A surface made mostly of loops, with acidic side chains close to exposed nonpolar ones, poses an awkward chemical problem. A binder has to cover the greasy groups without stranding charges or backbone polar atoms away from water. That was the problem set for an 89-residue minibinder by a site on an amidohydrolase from Prevotella.

Target sequence: MTNDSKMPIRRIGANIIETPEGIIEQGIVVIEDGIVLDTYPFTDEEPMTEWTIGMITIRLDDNGKPRAYKDDKLLT

Starting binder sequence: QRYRVRIFPKSEDEVYVALPGFGYIVVPLEDLGVEEVEDEEAELEEEEYEELRRAAQAYIRAGGDPRAFRRARRRLRRLLRRVLRLARQ

In silico complex, binder last:
């Protein structure tokens, strides 16, 4: 087992999440070690969430893993 | 009940605002009208915190609507500057 389990999972909220499958308005992206674990729309408060204004774009990397970007910067 | 609100640097031109039970919002320093923030915190009474929390919700949800965003930004700025004033007493 690696020490990765000690890194906090990030929940990042945005007005638009653009995914390969479509767009989520007012959504949450869940990230662990730079990999997107989940995306879903939110309707109310989400504790332990970083709230950003604008759009997060999700793209698959060369290995087929989903990565999230804000303003062309990788979210890790 | 009292709520500890913290404002601290994210980057050269942005700060995090930690809101208990809500999370963190990212706010440009330009929107606060200040040049620099170190690491500031203040305790707010419940009513004052709920006002701030509502303003934060309006701010993050207003993306894409310029009029709603400007109004939300103005309200959030006023409330966050009050937090900074309290923290610096």
């Amino acid at each position: 087992m690696t020490n990765d389990s000690k890194m906090p999972i990030r929940r990042i909220g945005a007005n638009i999440i653009e995914t390969p499958e479509g767009i989520i308005e007012q959504g949450i992206v869940v990230i662990e070690d730079g990999i997107v674990l989940d995306t879903y729309p939110f309707t109310d408060e989400e504790p332990m969430t970083e709230w950003t204004i604008g759009m997060i774009t999700i793209r698959l990397d060369d290995n087929g893993k989903p990565r999230a970007y804000k303003d062309d910067k990788l979210l890790t | 009940q009292r709520y500890r609100v913290r404002i601290f640097p994210k980057s050269e031109d942005e700060v995090y605002v930690a809101l208990p039970g809500f999370g963190y919002i990212v706010v440009p320093l330009e929107d606060l009208g200040v040049e620099e923030v170190e690491d500031e915190e203040a305790e707010l009474e419940e009513e004052e915190y709920e006002e701030l929390r509502r303003a934060a919700q309006a701010y993050i949800r207003a993306g894409g609507d310029p009029r709603a965003f400007r109004r939300a930004r103005r309200r959030l700025r006023r409330l966050l500057r009050r937090v900074l004033r309290l923290a610096r007493q």

Nothing was measured: the complexes were predicted, and effects on binding were estimated from their modelled interfaces. Each mutant was made from, and compared with, the best design up to that point, called the baseline.

## Mutant 1: R to K at position 61

The first replacement, R to K at position 61, fell in the binder's first helix. The starting design could not be placed reliably on the target, so the arginine had no assignable partners. Predicted affinity was essentially unchanged. Lysine preserved the positive charge, the placement remained uncertain, and the starting design stayed as the baseline.

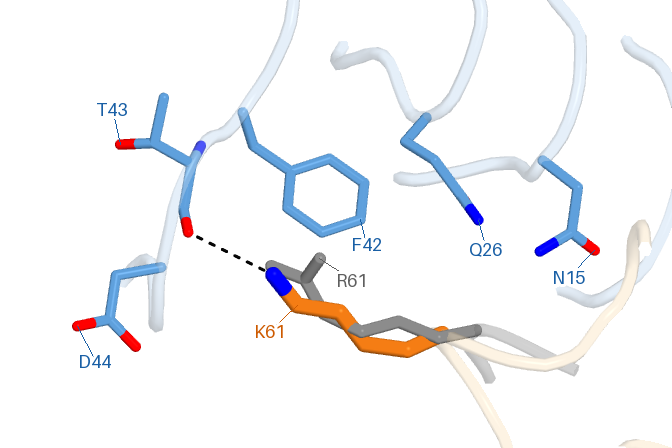
R to K at position 61, with the old side chain in gray, the new one in orange, and target N15, Q26, F42, T43 and D44 in blue. These views use one predicted model apiece and draw its polar contacts as dashes; the description keeps to bonds found in a majority of the models.

## Mutant 2: V to F at position 26

In the binder's third strand, V to F at position 26 enlarged a valine whose contacts were likewise unknown. Predicted affinity decreased, and valine was retained. With neither design convincingly docked, no contact could explain the loss.

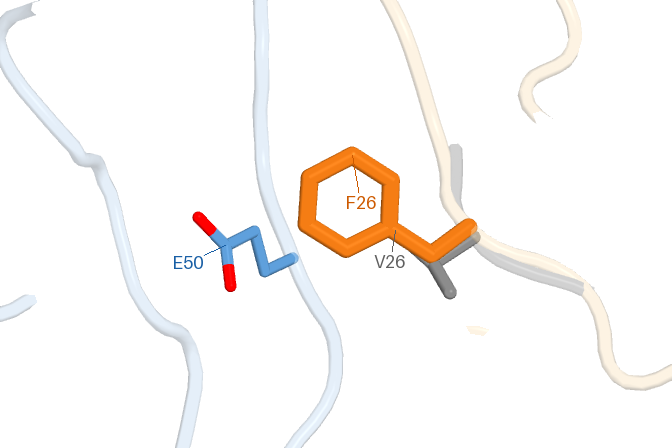
V to F at position 26 near target E50, with the old binder laid onto the new pose.

## Mutant 3: R to S at position 61

R to S at position 61 exchanged the helix arginine, still without defined partners, for a short, neutral side chain. This was expected to reduce affinity and was not kept. The binding mode stayed unresolved, although the contrast with lysine suggested that length or positive charge mattered here.

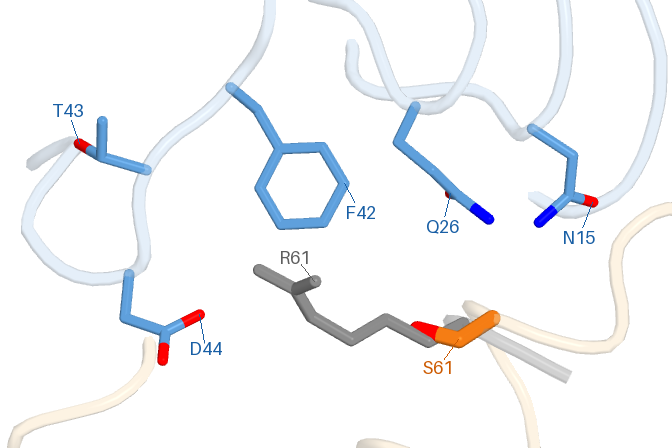
R to S at position 61, shown with target N15, Q26, F42, T43 and D44.

## Mutant 4: I to P at position 25

I to P at position 25 altered a third-strand isoleucine for which no contacts could be trusted. Predicted affinity increased greatly, and the mutant became the baseline. The binder now took up a defined position, with its P25 resting against target W51. Proline rings often pack well on aromatic faces, and proline also restricts the backbone, so either property may have helped seat the strand.

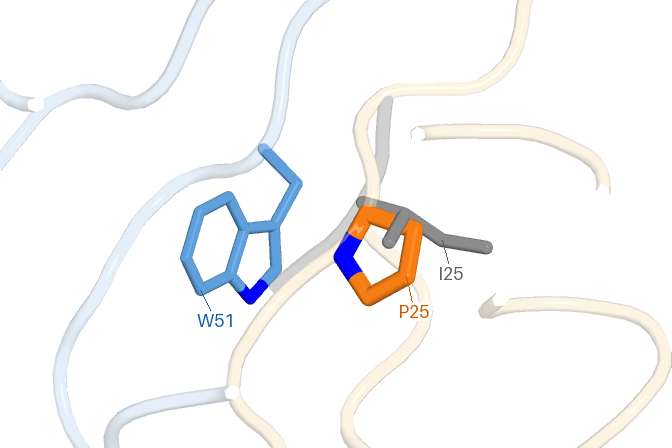
I to P at position 25 beside target W51.

## Mutant 5: R to L at position 61

R to L at position 61 replaced an arginine whose partners were now visible. It formed a salt bridge with target E45, a hydrogen bond to the backbone of target T43, and a backbone hydrogen bond to target Q26. Predicted affinity decreased sharply, so arginine stayed.

Leucine kept the backbone bond and lay against target Q26 and F42, but the other polar links disappeared, as did those between binder Q57 and target E45. Nonpolar packing apparently could not compensate for leaving this acidic patch poorly partnered.

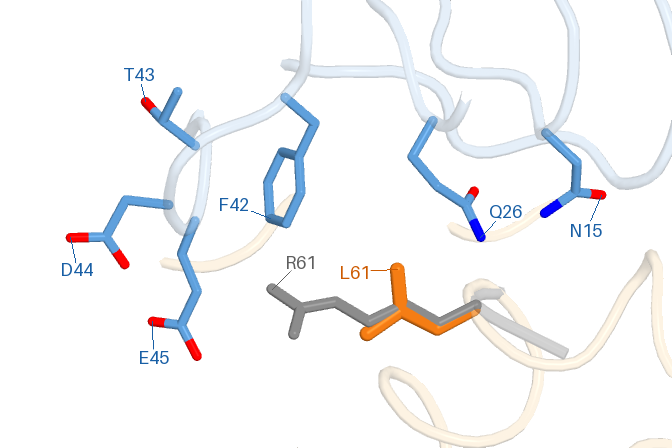
R to L at position 61 among target N15, Q26, F42, T43, D44 and E45.

## Mutant 6: P to S at position 25

P to S at position 25 removed the ring that lay on target W51. The result was a large decrease in predicted affinity, and the binder no longer docked reliably. Since both polar serine and nonpolar isoleucine fared much worse, proline's particular shape or rigidity seemed more important than greasiness alone. Proline was kept.

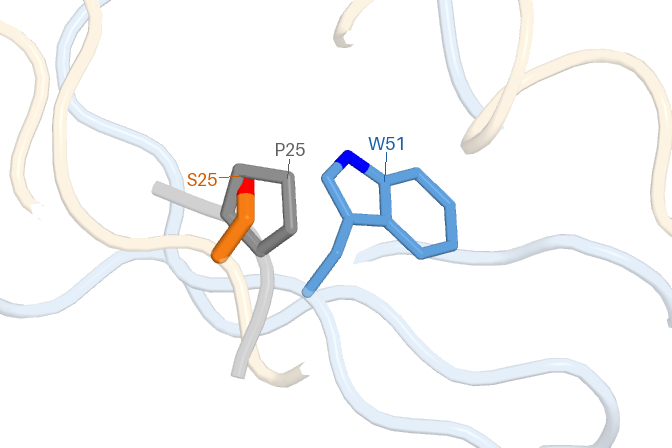
P to S at position 25 next to target W51.

## Mutant 7: G to F at position 21

In a binder loop, G to F at position 21 replaced a glycine that only grazed target P47. This was expected to enhance affinity and was carried forward. Phenylalanine also did little more than brush P47, so the contacts did not explain the gain. One possibility was that losing glycine made the loop less flexible.

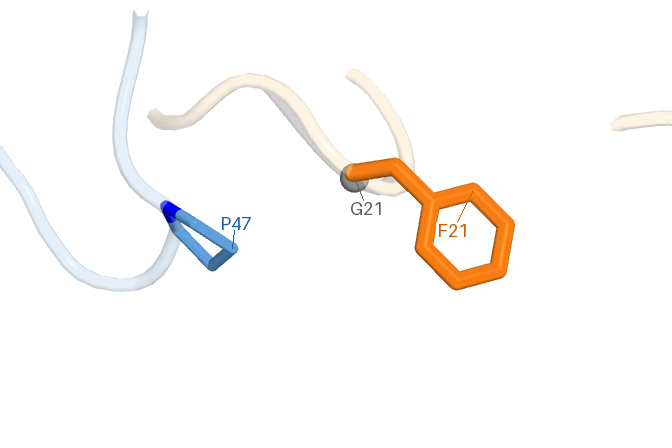
G to F at position 21, shown with target P47.

## Mutant 8: F to S at position 22

F to S at position 22 changed a third-strand residue that packed against target E45 and W51 and made a backbone hydrogen bond to W51. Predicted affinity decreased, leaving the baseline as it was.

Serine retained the backbone bond and hydrogen-bonded to target E45, against which binder R53 now also packed. However, binder Q57 lost its hydrogen bond to that glutamate, and binder R61 lost its salt bridge. The ring probably both covered the tryptophan and supported the neighboring polar network.

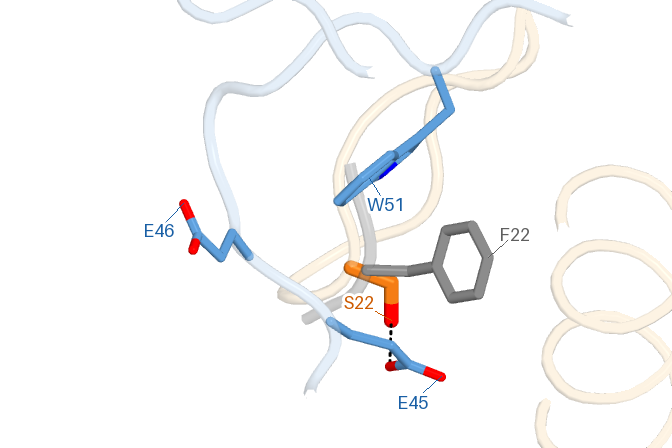
F to S at position 22 near target E45, E46 and W51.

## Mutant 9: Y to I at position 24

Further along the strand came Y to I at position 24. The tyrosine lay against target M48, while its backbone hydrogen-bonded to the backbones of target T49 and W51. The replacement was expected to reduce affinity and was set aside.

Isoleucine preserved the backbone pairing but lost the M48 contact. The hydrogen bond from binder Y16 to target E50 and the salt bridge from binder R53 to target E45 also went. The aromatic side chain thus appeared to contribute something beyond backbone pairing.

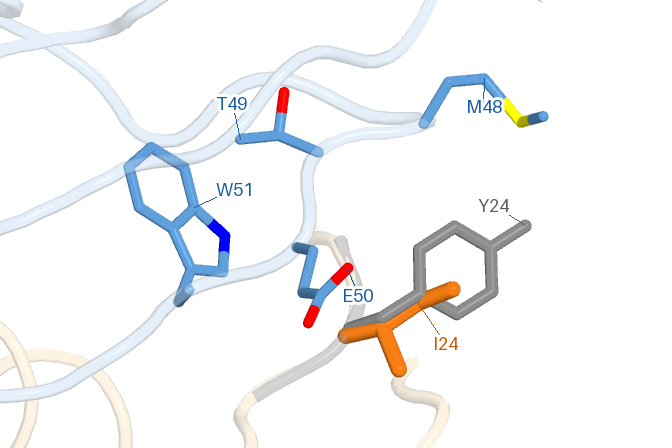
Y to I at position 24 alongside target M48, T49, E50 and W51.

## Mutant 10: G to Y at position 23

G to Y at position 23 added a side chain where the binder's third strand skimmed target E46, P47, M48, T49 and W51. Predicted affinity decreased steeply, and glycine remained. No dependable complex emerged, most likely because the target loop passed too close to leave room for a ring.

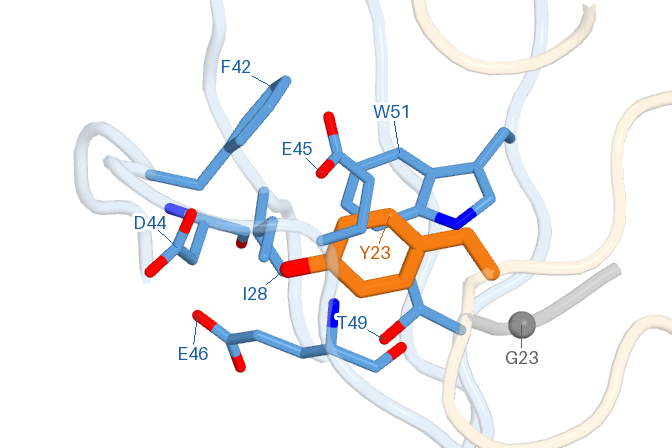
G to Y at position 23, with the mutant laid onto the earlier design's pose near target I28, F42, D44, E45, E46, T49 and W51.

## Mutant 11: Y to R at position 59

In the first helix, Y to R at position 59 replaced a tyrosine that leaned on target I53. This was expected to reduce affinity severely and was dropped. The binder's placement became uncertain, plausibly because a flexible, charged side chain made a poor substitute for a ring against an aliphatic surface.

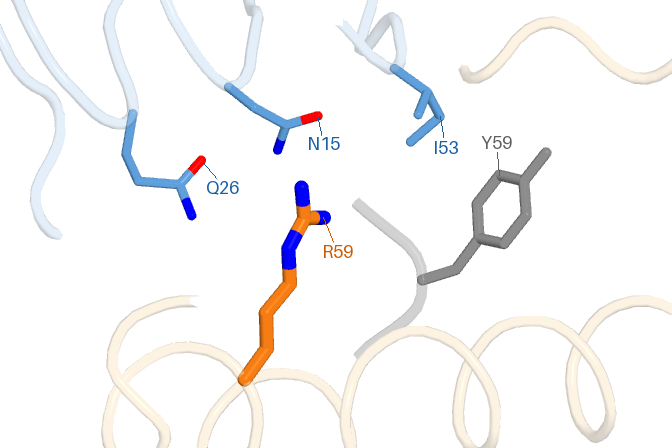
Y to R at position 59, with the mutant laid onto the earlier design's pose beside target N15, Q26 and I53.

## Mutant 12: G to A at position 63

G to A at position 63 added a methyl group to a loop residue in marginal contact with target N15. Predicted affinity decreased, so the baseline stood. Alanine packed against N15 and binder Y24 gained packing with target T49, while the salt bridge from binder R53 to target E45 was lost. These mixed changes offered no clear explanation, though the loop may have needed a backbone shape easier for glycine.

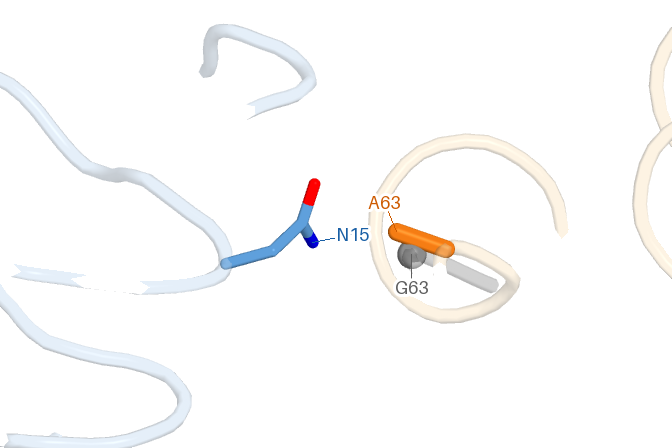
G to A at position 63 next to target N15.

## Mutant 13: I to A at position 60

I to A at position 60 shortened a first-helix residue that nestled against target E45 and W51 and made a backbone hydrogen bond to target N15. A large decrease in predicted affinity followed, and isoleucine was retained. The mutant had no well-defined binding mode. Alanine could in principle make the same backbone bond, so the missing nonpolar bulk was the likelier cause.

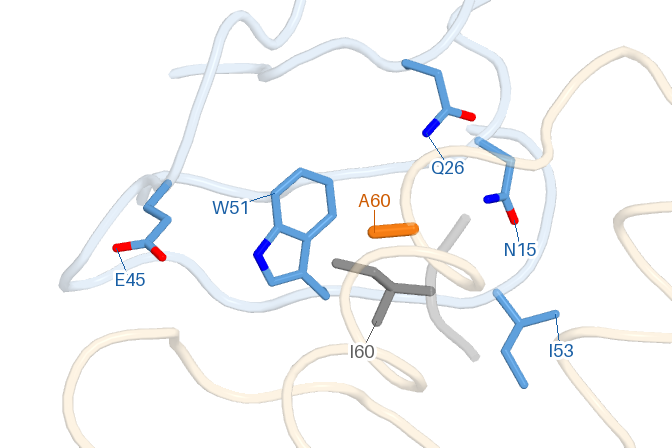
I to A at position 60 among target N15, Q26, E45, W51 and I53.

## Mutant 14: F to L at position 21

F to L at position 21 exchanged the loop phenylalanine that lightly touched target P47. Predicted affinity held about steady, and phenylalanine stayed. Leucine made the same glancing contact, suggesting that the advantage over glycine did not require an aromatic ring. Binder R53 again lost its salt bridge to target E45, this time at no evident cost, which made that bridge a doubtful explanation for earlier losses.

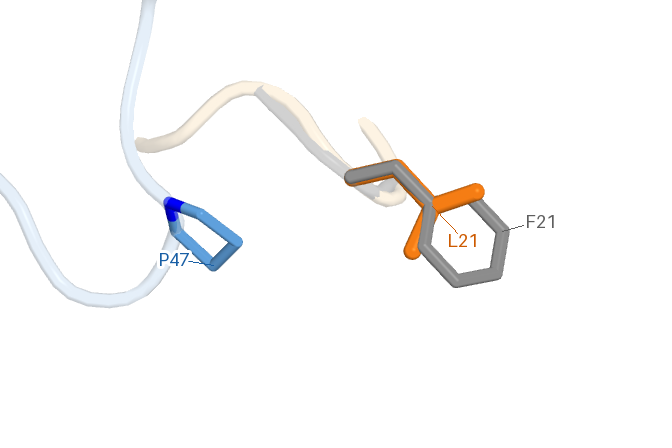
F to L at position 21 beside target P47.

## Mutant 15: G to L at position 64

G to L at position 64 changed a loop glycine that had no consistent contact with the target. Predicted affinity increased, and this mutant became the baseline. Leucine settled against target N15 and I16, and binder V26 gained packing with target W51. The added side chain probably extended the buried surface and may have improved the seating of the binder as a whole.

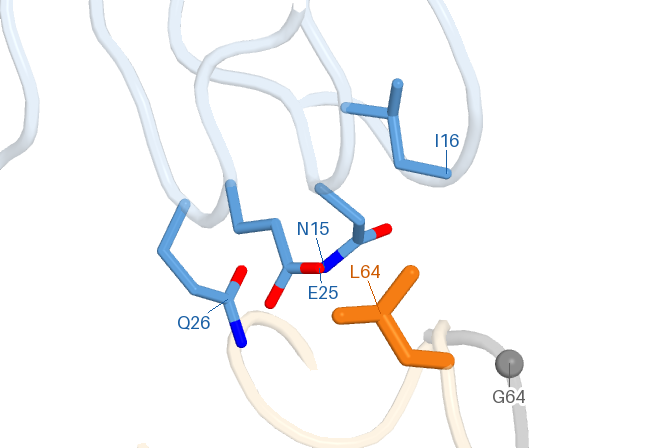
G to L at position 64 near target N15, I16, E25 and Q26.

## Mutant 16: G to H at position 23

G to H at position 23 replaced the strand glycine that brushed target E46 through T49 and W51. This was expected to reduce affinity greatly and was not adopted. As with tyrosine, the binder could no longer be positioned with confidence. Similar results from chemically different rings pointed to a shortage of space, although small side chains were not tested.

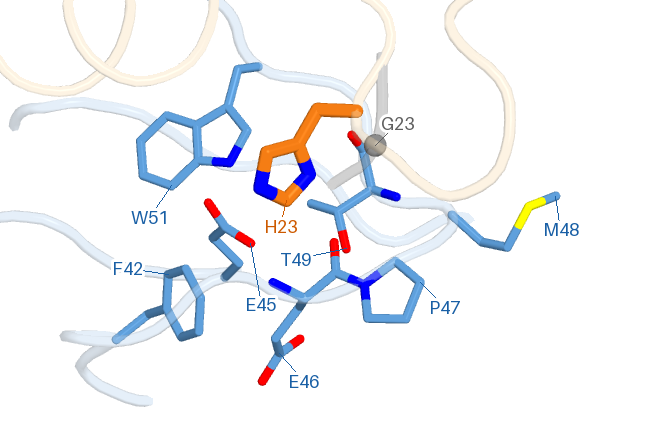
G to H at position 23, shown with target F42, E45 through T49, and W51.

## Mutant 17: R to A at position 61

R to A at position 61 truncated the arginine that paired with target E45 and hydrogen-bonded with target Q26 and T43. Predicted affinity decreased by a wide margin, and arginine was kept.

Alanine made only faint contact with target N15 and Q26. Binder Q57 let go of target E45, and binder V26 lost its packing against target W51. Together with the leucine, serine and lysine results, this suggested a need for a long, positively charged side chain.

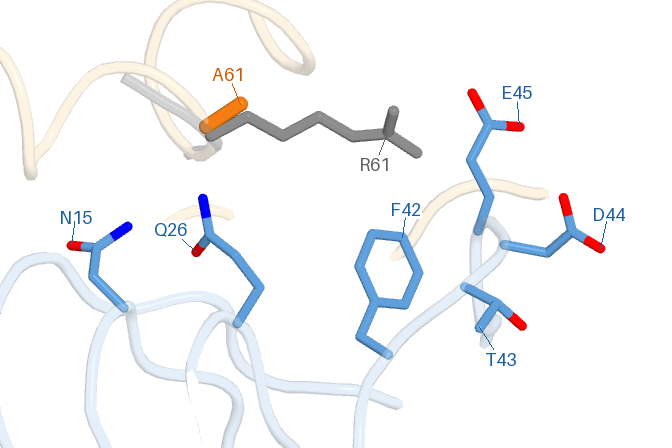
R to A at position 61 among target N15, Q26, F42, T43, D44 and E45.

## The best design and what the target favored

The best design was mutant 15, which combined G to F at position 21, I to P at position 25 and G to L at position 64. Its predicted affinity was far above that of the starting design, and its interface was modelled with confidence.

Final binder sequence: QRYRVRIFPKSEDEVYVALPFFGYPVVPLEDLGVEEVEDEEAELEEEEYEELRRAAQAYIRAGLDPRAFRRARRRLRRLLRRVLRLARQ

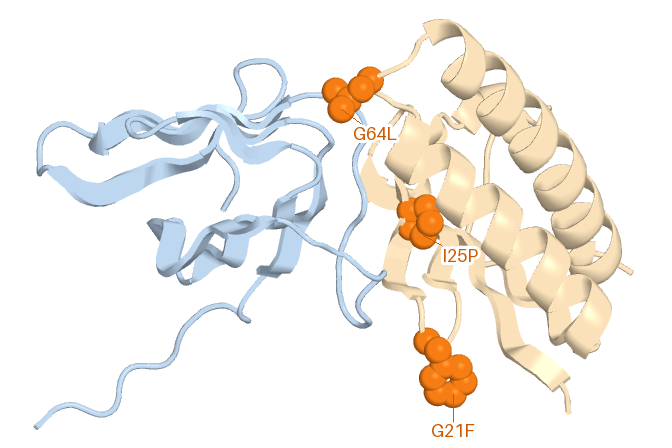
The whole final complex, with the target in pale blue, the binder in pale orange, and side chains that differ from the start as orange spheres.

The predictions favored a binder that paired a strand with the target backbone at T49 and W51 and surrounded the W51 side chain with nonpolar groups. Binder Y24 and V26 supplied the pairing, while F22, P25, V26 and I60 supplied the cover. The preferred side chains were aromatic at binder positions 22 and 24, proline at 25, and bulky and aliphatic at 60.

At the target's acidic residues, the models favored polar partners: binder R61 and Q57 for E45, and binder Y16 for E50. Elsewhere, binder Y59 and F69 covered target I53, and binder L64 reached target N15 and I16. Binder Y16, Q57 and F69 were never replaced, so their roles rested on contacts alone. At binder position 21, phenylalanine and leucine served about equally.

The predictions argued against putting a ring in place of binder G23, giving up P25, trimming I60, placing arginine at 59, or making position 61 neutral. Smaller penalties came from removing the rings at 22 or 24, from alanine at 63, and from phenylalanine at 26, which was tried only in the starting design.